Fitting a nanobody to a helical face of an Inhella DUF86 protein

The site on this DUF86 domain-containing protein from Inhella posed a mixed chemical problem. Its largely helical surface set alanine, glycine and methionine among arginines and aspartates, so a binder had to cover a nonpolar patch without stranding the neighboring charges away from water. All structures and binding effects described here were predicted by computation, and none was measured.

Target sequence: MKGTPHSVDEVLRHMLEAADEIIAFVQGMDAKAFEADRKTRNAAVRSLEVIGEAARNLQRHHPEFVELHPNLPLRAAAGMRNALIHGYFEVDWPQVWTTVVRDIPALRRQVQALLVSRA

Starting nanobody: QVQLQESGGGLVQPGGSLRLSCAASGRTFSDYAMGWFRQAPGKGREFVASISAFSDSTDYTDSVKGRFTISRDNAKNTMYLQMNNLKPEDTATYYCARGLPPMISRRLSSYDHWGQGTQVTVSS

Here is the predicted structure of the unmutated complex.
Amino acid sequence: MKGTPHSVDEVLRHMLEAADEIIAFVQGMDAKAFEADRKTRNAAVRSLEVIGEAARNLQRHHPEFVELHPNLPLRAAAGMRNALIHGYFEVDWPQVWTTVVRDIPALRRQVQALLVSRA
Amino acid sequence: QVQLQESGGGLVQPGGSLRLSCAASGRTFSDYAMGWFRQAPGKGREFVASISAFSDSTDYTDSVKGRFTISRDNAKNTMYLQMNNLKPEDTATYYCARGLPPMISRRLSSYDHWGQGTQVTVSS
């Protein structure tokens, strides 16, 4: 670990930005188009990994914040990154699609609400 | 070592309702996606529903959409399947399963732990 870790708000903003990128990447697509578009689906996976790394950062460096927000699914987000990186099985593109259109917008709403409440 | 135990199965008339429960042991229930699968006699195990570890994502096979609702209570380490408007074709052994990744999946291979099953019989 190098120097002072980023603040909770900085990490939450990085998470929000990655979520917004994913939403923009898939705008106007359906599942079939997403699965066929290798550039877009790889970009979405990279942004999911950024979200998962931000979640790991919060757990590692800000445990008091994590304790105060048990409904924020940080361990799930970090586990998502681990599954995408380690390749326990072939990438399940329908699963990734559902994640980007349902879980990510929901996570974005939670993160946005936290940033507003902390301002 | 996780263990999963289904309950709530039984015999019901067409149009009736049942609520299945899946109790999970262990501390990390909230980290995993969960799913329901079913197996009718002479058929393979088929996907019914799944819920993400994020808890906002659910997926259902087409034949149960609008009739079945998956949910979870992480404080009780329990997943539920509310089954309404049951039909004879819903007759099967229902299995709960824990997913390896926290995301929903219809794939059997995405689930690493399984319950023993509970029988649901919808009489004609």
């Amino acid at each position: 670990m190098k120097g002072t870790p980023h603040s909770v708000d900085e990490v939450l903003r990085h998470m929000l930005e990655a979520a917004d990128e994913i939403i923009a990447f898939v705008q106007g697509m359906d599942a079939k188009a997403f699965e066929a578009d290798r550039k877009t689906r790889n970009a979405a996976v990279r942004s999911l990994e950024v979200i998962g790394e931000a979640a790991r950062n919060l757990q590692r460096h800000h445990p008091e914040f994590v304790e105060l927000h048990p409904n924020l699914p940080l361990r799930a987000a970090a586990g998502m990154r681990n599954a995408l990186i380690h390749g326990y099985f072939e990438v399940d593109w329908p699963q990734v699609w559902t994640t980007v259109v349902r879980d990510i917008p929901a996570l974005r709403r939670q993160v946005q609400a936290l940033l507003v409440s902390r301002a | 070592q996780v263990q999963l135990q289904e309950s709530g199965g039984g015999l019901v008339q067409p149009g009736g309702s049942l609520r299945l429960s899946c109790a999970a042991s262990g501390r990390t229930f909230s980290d995993y996606a969960m799913g329901w699968f079913r197996q009718a006699p002479g058929k393979g195990r088929e996907f019914v529903a799944s819920i993400s570890a994020f808890s906002d994502s659910t997926d259902y096979t087409d034949s149960v959409k609008g009739r079945f609702t998956i949910s979870r209570d992480n404080a009780k380490n329990t997943m539920y399947l509310q089954m309404n408007n049951l039909k004879p074709e819903d007759t099967a052994t229902y299995y709960c399963a824990r997913g390896l990744p926290p995301m929903i999946s219809r794939r059997l291979s995405s689930y690493d732990h399984w319950g023993q099953g509970t029988q649901v019989t919808v009489s004609s």

Numbering runs sequentially along each chain and follows no antibody scheme. All changes were made in the nanobody.

At the start, the nanobody's CDR2 loop laid F54 against the target's helical surface, while S52, S57 and T58 hydrogen-bonded to target D103 or R102. CDR3 covered target M80 and reached D92 through S105 and R107, and CDR1 met target R75. This sequence was the first working design, the best so far, on which each mutant was built and against which it was judged.

The first mutant was P102N+M103F, in CDR3. P102 had rested on target A76, G79 and M80, while M103 lay against target M80, Q95 and T99 and made a backbone hydrogen bond to Q95. The calculation strongly disfavored the pair and found no reliable pose. A polar amide on a nonpolar patch or a rigid ring replacing a flexible chain could each have been responsible.

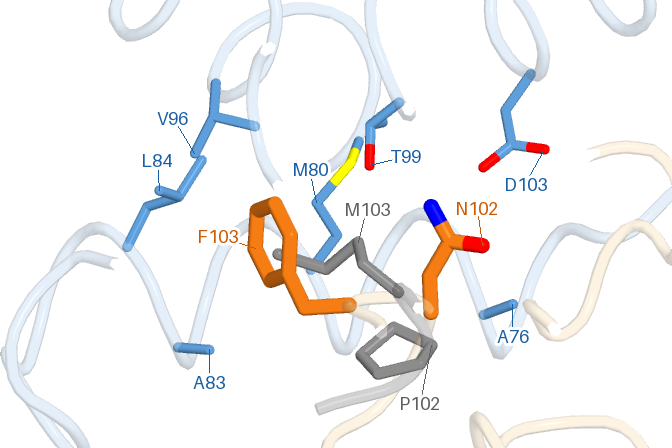
P102N+M103F near target A76, M80, A83 and T99, with old side chains gray, new ones orange and target residues blue. In every panel, a dashed line is a polar contact in that particular model; the text goes by what most predictions agree on, which may be fewer bonds.

P101L+M103L altered the same methionine along with a CDR3 proline that only grazed target A83, F89 and Q95. The modelled interaction became much weaker, with no dependable placement of the nanobody. Leucine is about as large as methionine but branched, so shape may have mattered, although this pair alone could not assign the cause.

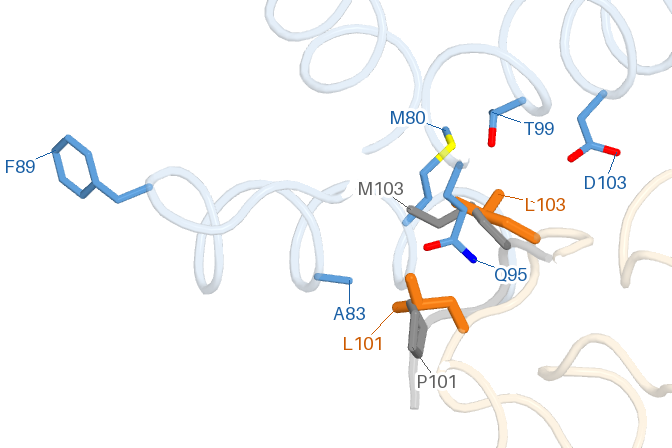
P101L+M103L with target M80, A83, F89, Q95 and T99.

In CDR1, D31R reversed the charge of a residue that lay against target R75 and formed a salt bridge with it. The modelled interaction weakened. The new arginine still touched R75, but the bridge was gone, and nanobody F54 exchanged its contact with target P73 for one with L107. Replacing an attraction with two adjacent positive charges was the likely cost.

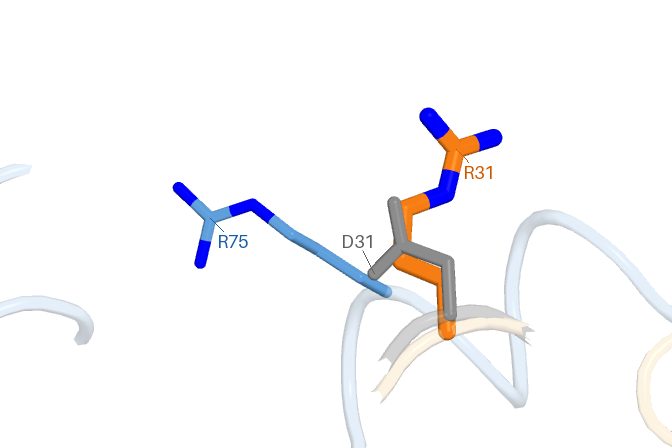
D31R beside target R75.

M103V changed only the methionine that spanned target M80, Q95 and T99. It was heavily disfavored by the calculation, which could not settle on a complex. Valine is hydrophobic too, but it is short and branches next to the backbone, so it probably lacked the reach to fill this space.

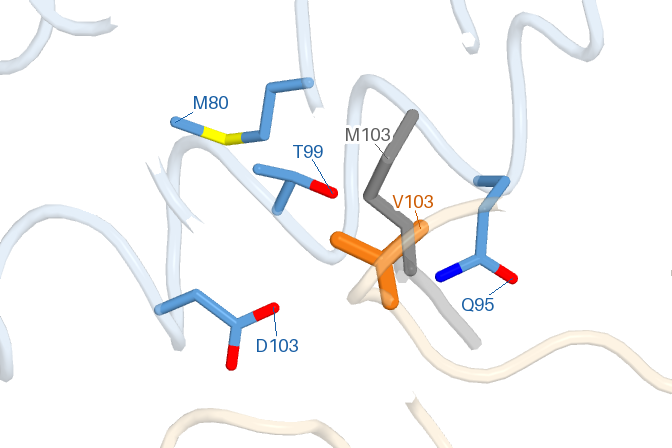
M103V among target M80, Q95, T99 and D103.

Next door, I104Q replaced an isoleucine that touched target T98 and hydrogen-bonded through its backbone to target Q95. Predicted binding stayed about the same. Glutamine kept the T98 contact, although the backbone bond disappeared, as did a contact between nanobody L100 and target F89. The position apparently had room for a polar side chain. The change was not kept.

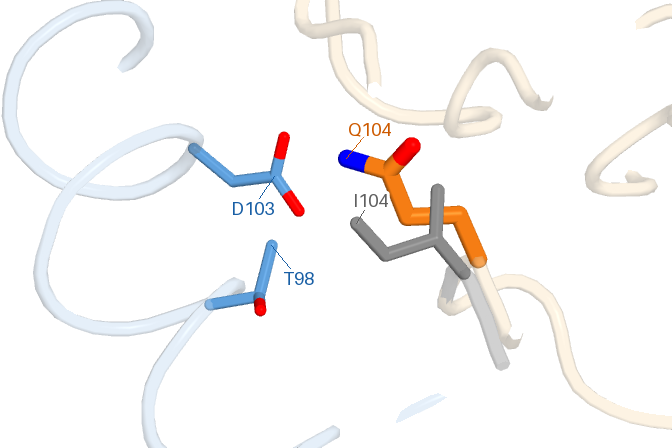
I104Q with target T98 and D103.

L100P substituted the CDR3 leucine that leaned on target F89. The modelled interaction was far weaker, and no trustworthy pose emerged. Since the previous mutant had shed the F89 contact without apparent cost, the backbone offered a better explanation: proline restricts its angles and removes its amide hydrogen, which may have distorted the loop.

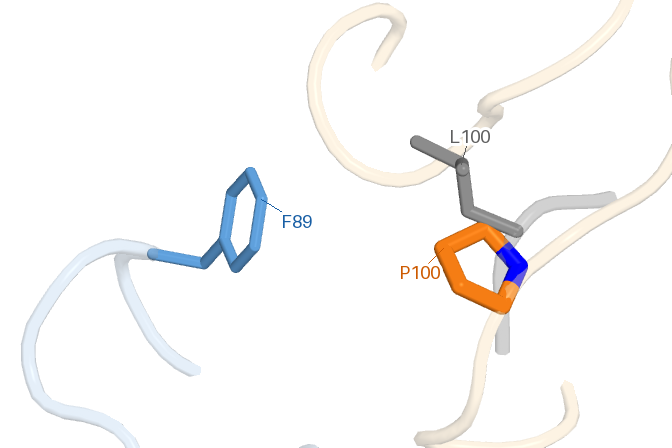
L100P near target F89.

P101L was then tried alone, at the proline that brushed target A83, F89 and Q95. The calculation was essentially indifferent. Leucine settled against A83 while nanobody P102 lost touch with target G79, perhaps an even trade, and the change was set aside. This result pointed to M103L as the likely source of the loss in P101L+M103L.

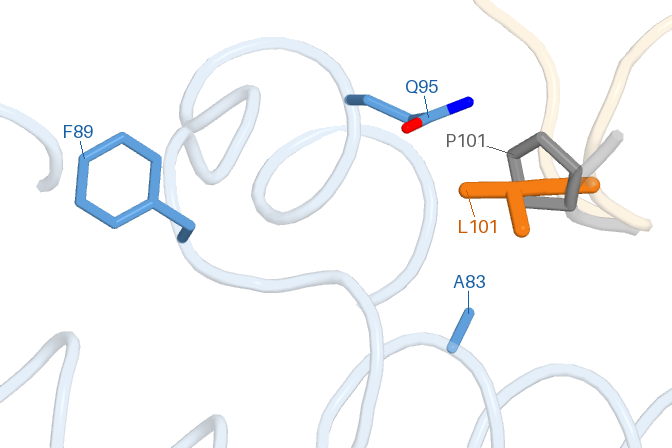
P101L with target A83, F89 and Q95.

F54P+S57N lay in CDR2. F54 had covered target P73, A76, A77, M80 and D103, and S57 had touched target R102 and hydrogen-bonded to D103. Together the changes greatly weakened the modelled interaction, leaving the binding geometry uncertain. Proline could have removed packing or bent the loop, and asparagine could have misplaced the bond to D103, but their effects were not separable.

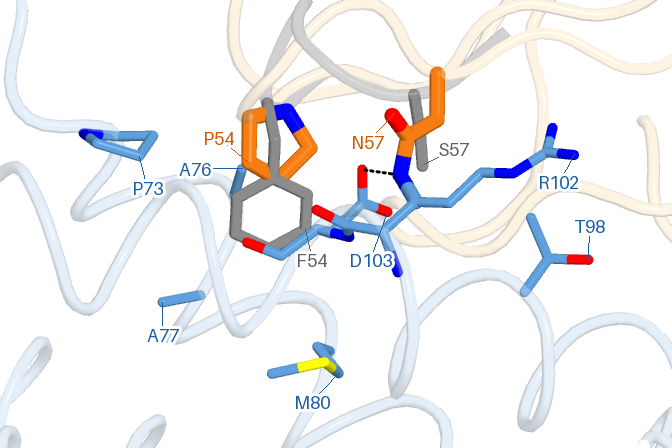
F54P+S57N with target P73, A76, A77, M80, R102 and D103.

F54W enlarged the aromatic ring that sat on target A76, A77, M80 and their neighbors. The calculation came out strongly against it and gave no credible pose. Tryptophan's fused rings may have been too wide for the space that phenylalanine occupied.

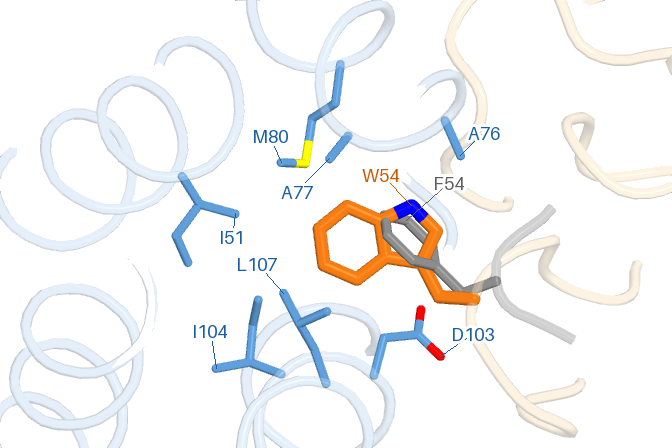
F54W among target A76, A77, M80, D103 and L107.

P101A returned to the proline in light contact with target A83, F89 and Q95. Here the modelled interaction grew stronger, and the mutant became the working design. Alanine only skimmed A83, and nanobody L100 lost its contact with target F89, so the contacts did not explain the gain. Perhaps removing the proline ring relaxed the loop, a benefit that leucine's bulk had offset.

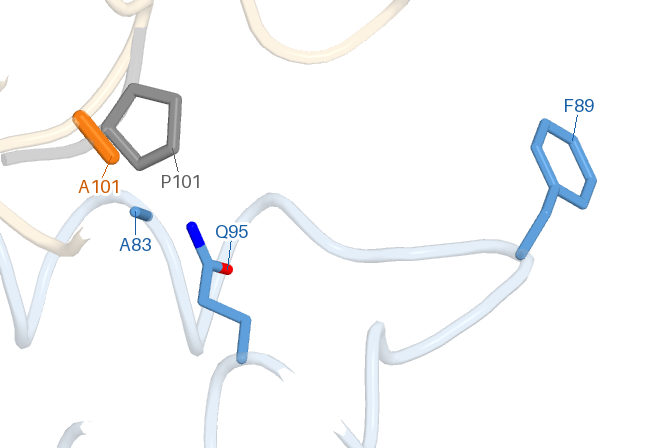
P101A with target A83, F89 and Q95.

On that background came A53V+P102E. In CDR2, A53 had lain at the edge of target P73 and A76, while P102 covered target A76, G79 and M80. This combination was sharply disfavored, and the nanobody had no well-defined position. Burying glutamate against a nonpolar surface would be costly, though crowding by valine could not be excluded.

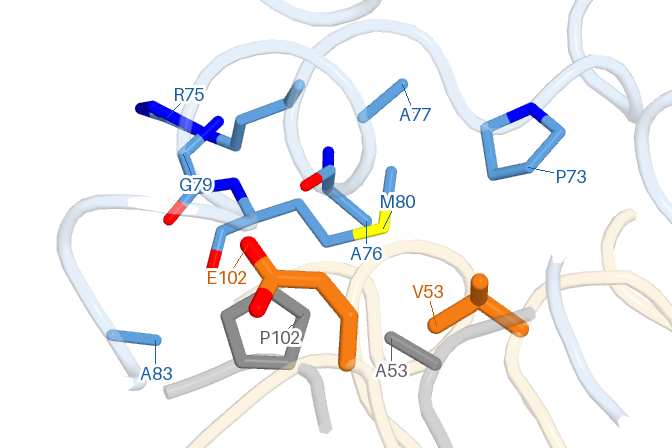
A53V+P102E with target P73, R75, A76, G79 and M80.

F54L+S110Y changed the phenylalanine over target P73, A76, A77, M80 and D103, together with a CDR3 serine that scarcely reached target D92. The calculation favored the pair, and both changes joined P101A in the working design. Leucine kept contact with A76, A77 and D103, tyrosine lay against target Q95, and nanobody S55 gained backbone and side-chain hydrogen bonds to D103. A smaller residue at 54 may have let CDR2 sit closer, and tyrosine may have added useful surface, but neither change was tested alone.

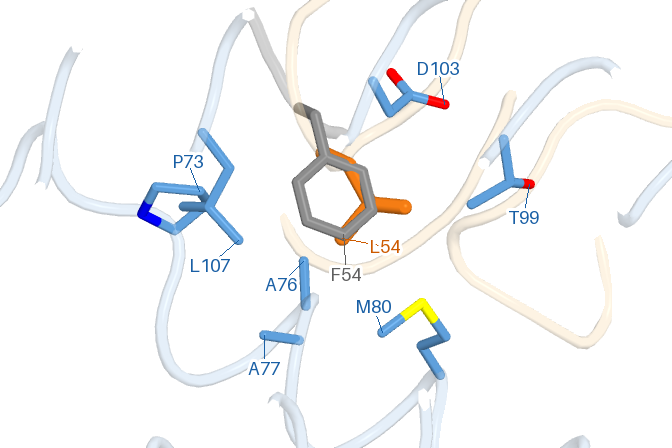
F54L with target P73, A76, A77, M80 and D103.

L54H replaced that leucine, which touched target A76, A77 and D103. A much weaker modelled interaction followed, without a convincing pose. Histidine is smaller than the phenylalanine accepted earlier, so bulk was an unlikely cause. More probably its polar ring was poorly compensated for losing water against the alanines.

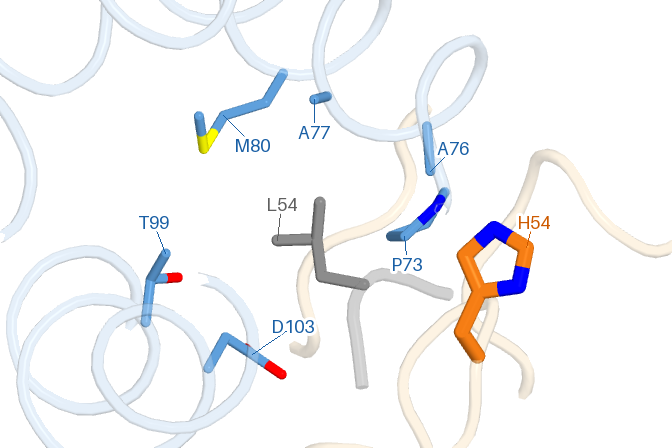
L54H, laid onto the earlier design's pose, with target A76, A77, M80 and D103.

S52E+Y110N altered the CDR2 serine that hydrogen-bonded to target D103 and the tyrosine resting on target Q95. The calculation disfavored it by a wide margin and could not place the nanobody with confidence. Glutamate would have brought a negative charge up to D103, while asparagine would have given up the ring's packing, and either or both may have contributed.

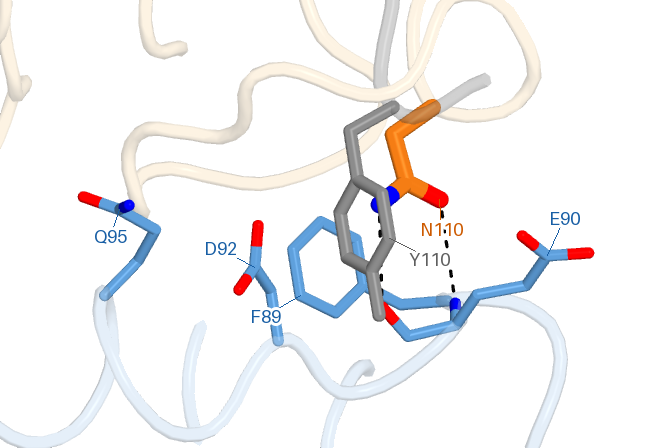
Y110N with target F89, E90, D92 and Q95.

L100I exchanged a leucine, by then without any steady target contact, for its isomer. The modelled interaction strengthened, and the change was carried forward. Isoleucine touched target H86 and made a backbone hydrogen bond to target N82. Elsewhere, nanobody M103 reached target A83, the backbone of nanobody S109 bonded to H86, and nanobody Y110 bonded to the A83 backbone. Such scattered gains suggested that branching nearer the backbone had reseated CDR3 while preserving the amide hydrogen that proline lacked.

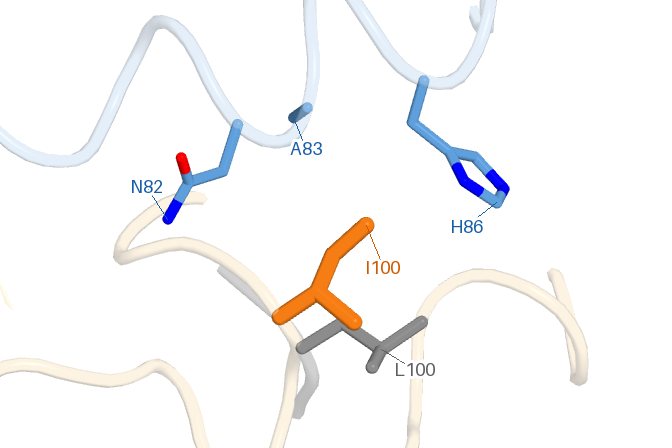
L100I with target N82, A83 and H86.

S52W put a large aromatic residue in place of the serine bonded to target D103. The modelled interaction fell off steeply, no reliable complex was found, and the change was dropped. Tryptophan removed the hydroxyl and probably crowded the serines gathered around that aspartate.

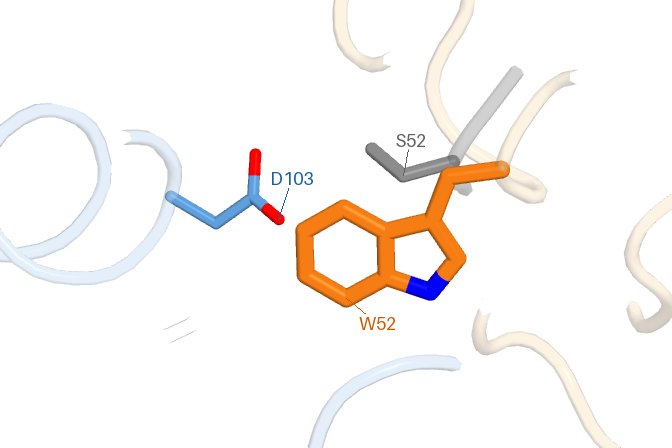
S52W beside target D103.

The best design overall carried F54L+L100I+P101A+S110Y. The calculation favored it far above the starting nanobody and predicted its interface with confidence.

Final nanobody: QVQLQESGGGLVQPGGSLRLSCAASGRTFSDYAMGWFRQAPGKGREFVASISALSDSTDYTDSVKGRFTISRDNAKNTMYLQMNNLKPEDTATYYCARGIAPMISRRLSYYDHWGQGTQVTVSS

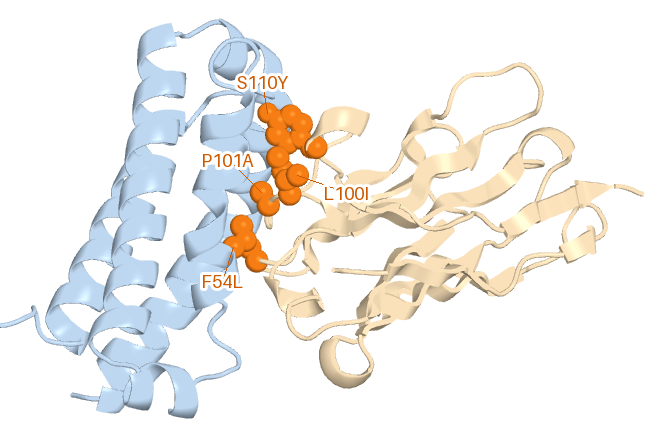
The final complex, with the target pale blue, the nanobody pale orange and the side chains that differ from the start as orange spheres.

The predictions favored a closely fitted nonpolar center. Nanobody position 54, over target A76, A77 and M80, accepted leucine or phenylalanine, whereas tryptophan and histidine were disfavored. Position 103 did best with methionine, whose long, flexible chain finally touched target M80, A83, L84, Q95 and T99. Valine was disfavored there, and probably leucine too. Proline remained the choice at 102, over target A76, G79 and M80, although its polar replacements were only tested alongside other changes.

Around that center, the predictions favored an acidic residue at nanobody position 31 facing target R75, and small hydrogen-bond donors at 52, 55 and 57 around target D103. In CDR3 they favored isoleucine at 100 beside target N82 and H86, and alanine at 101 against target A83. Tyrosine at 110, near target H86 and Q95, belonged to a favored pair, while position 104 tolerated either isoleucine or glutamine. The features to avoid, by these predictions, were a positive charge opposite target R75, bulk and possibly negative charge beside target D103, polar groups on the nonpolar patch, and proline at nanobody position 100.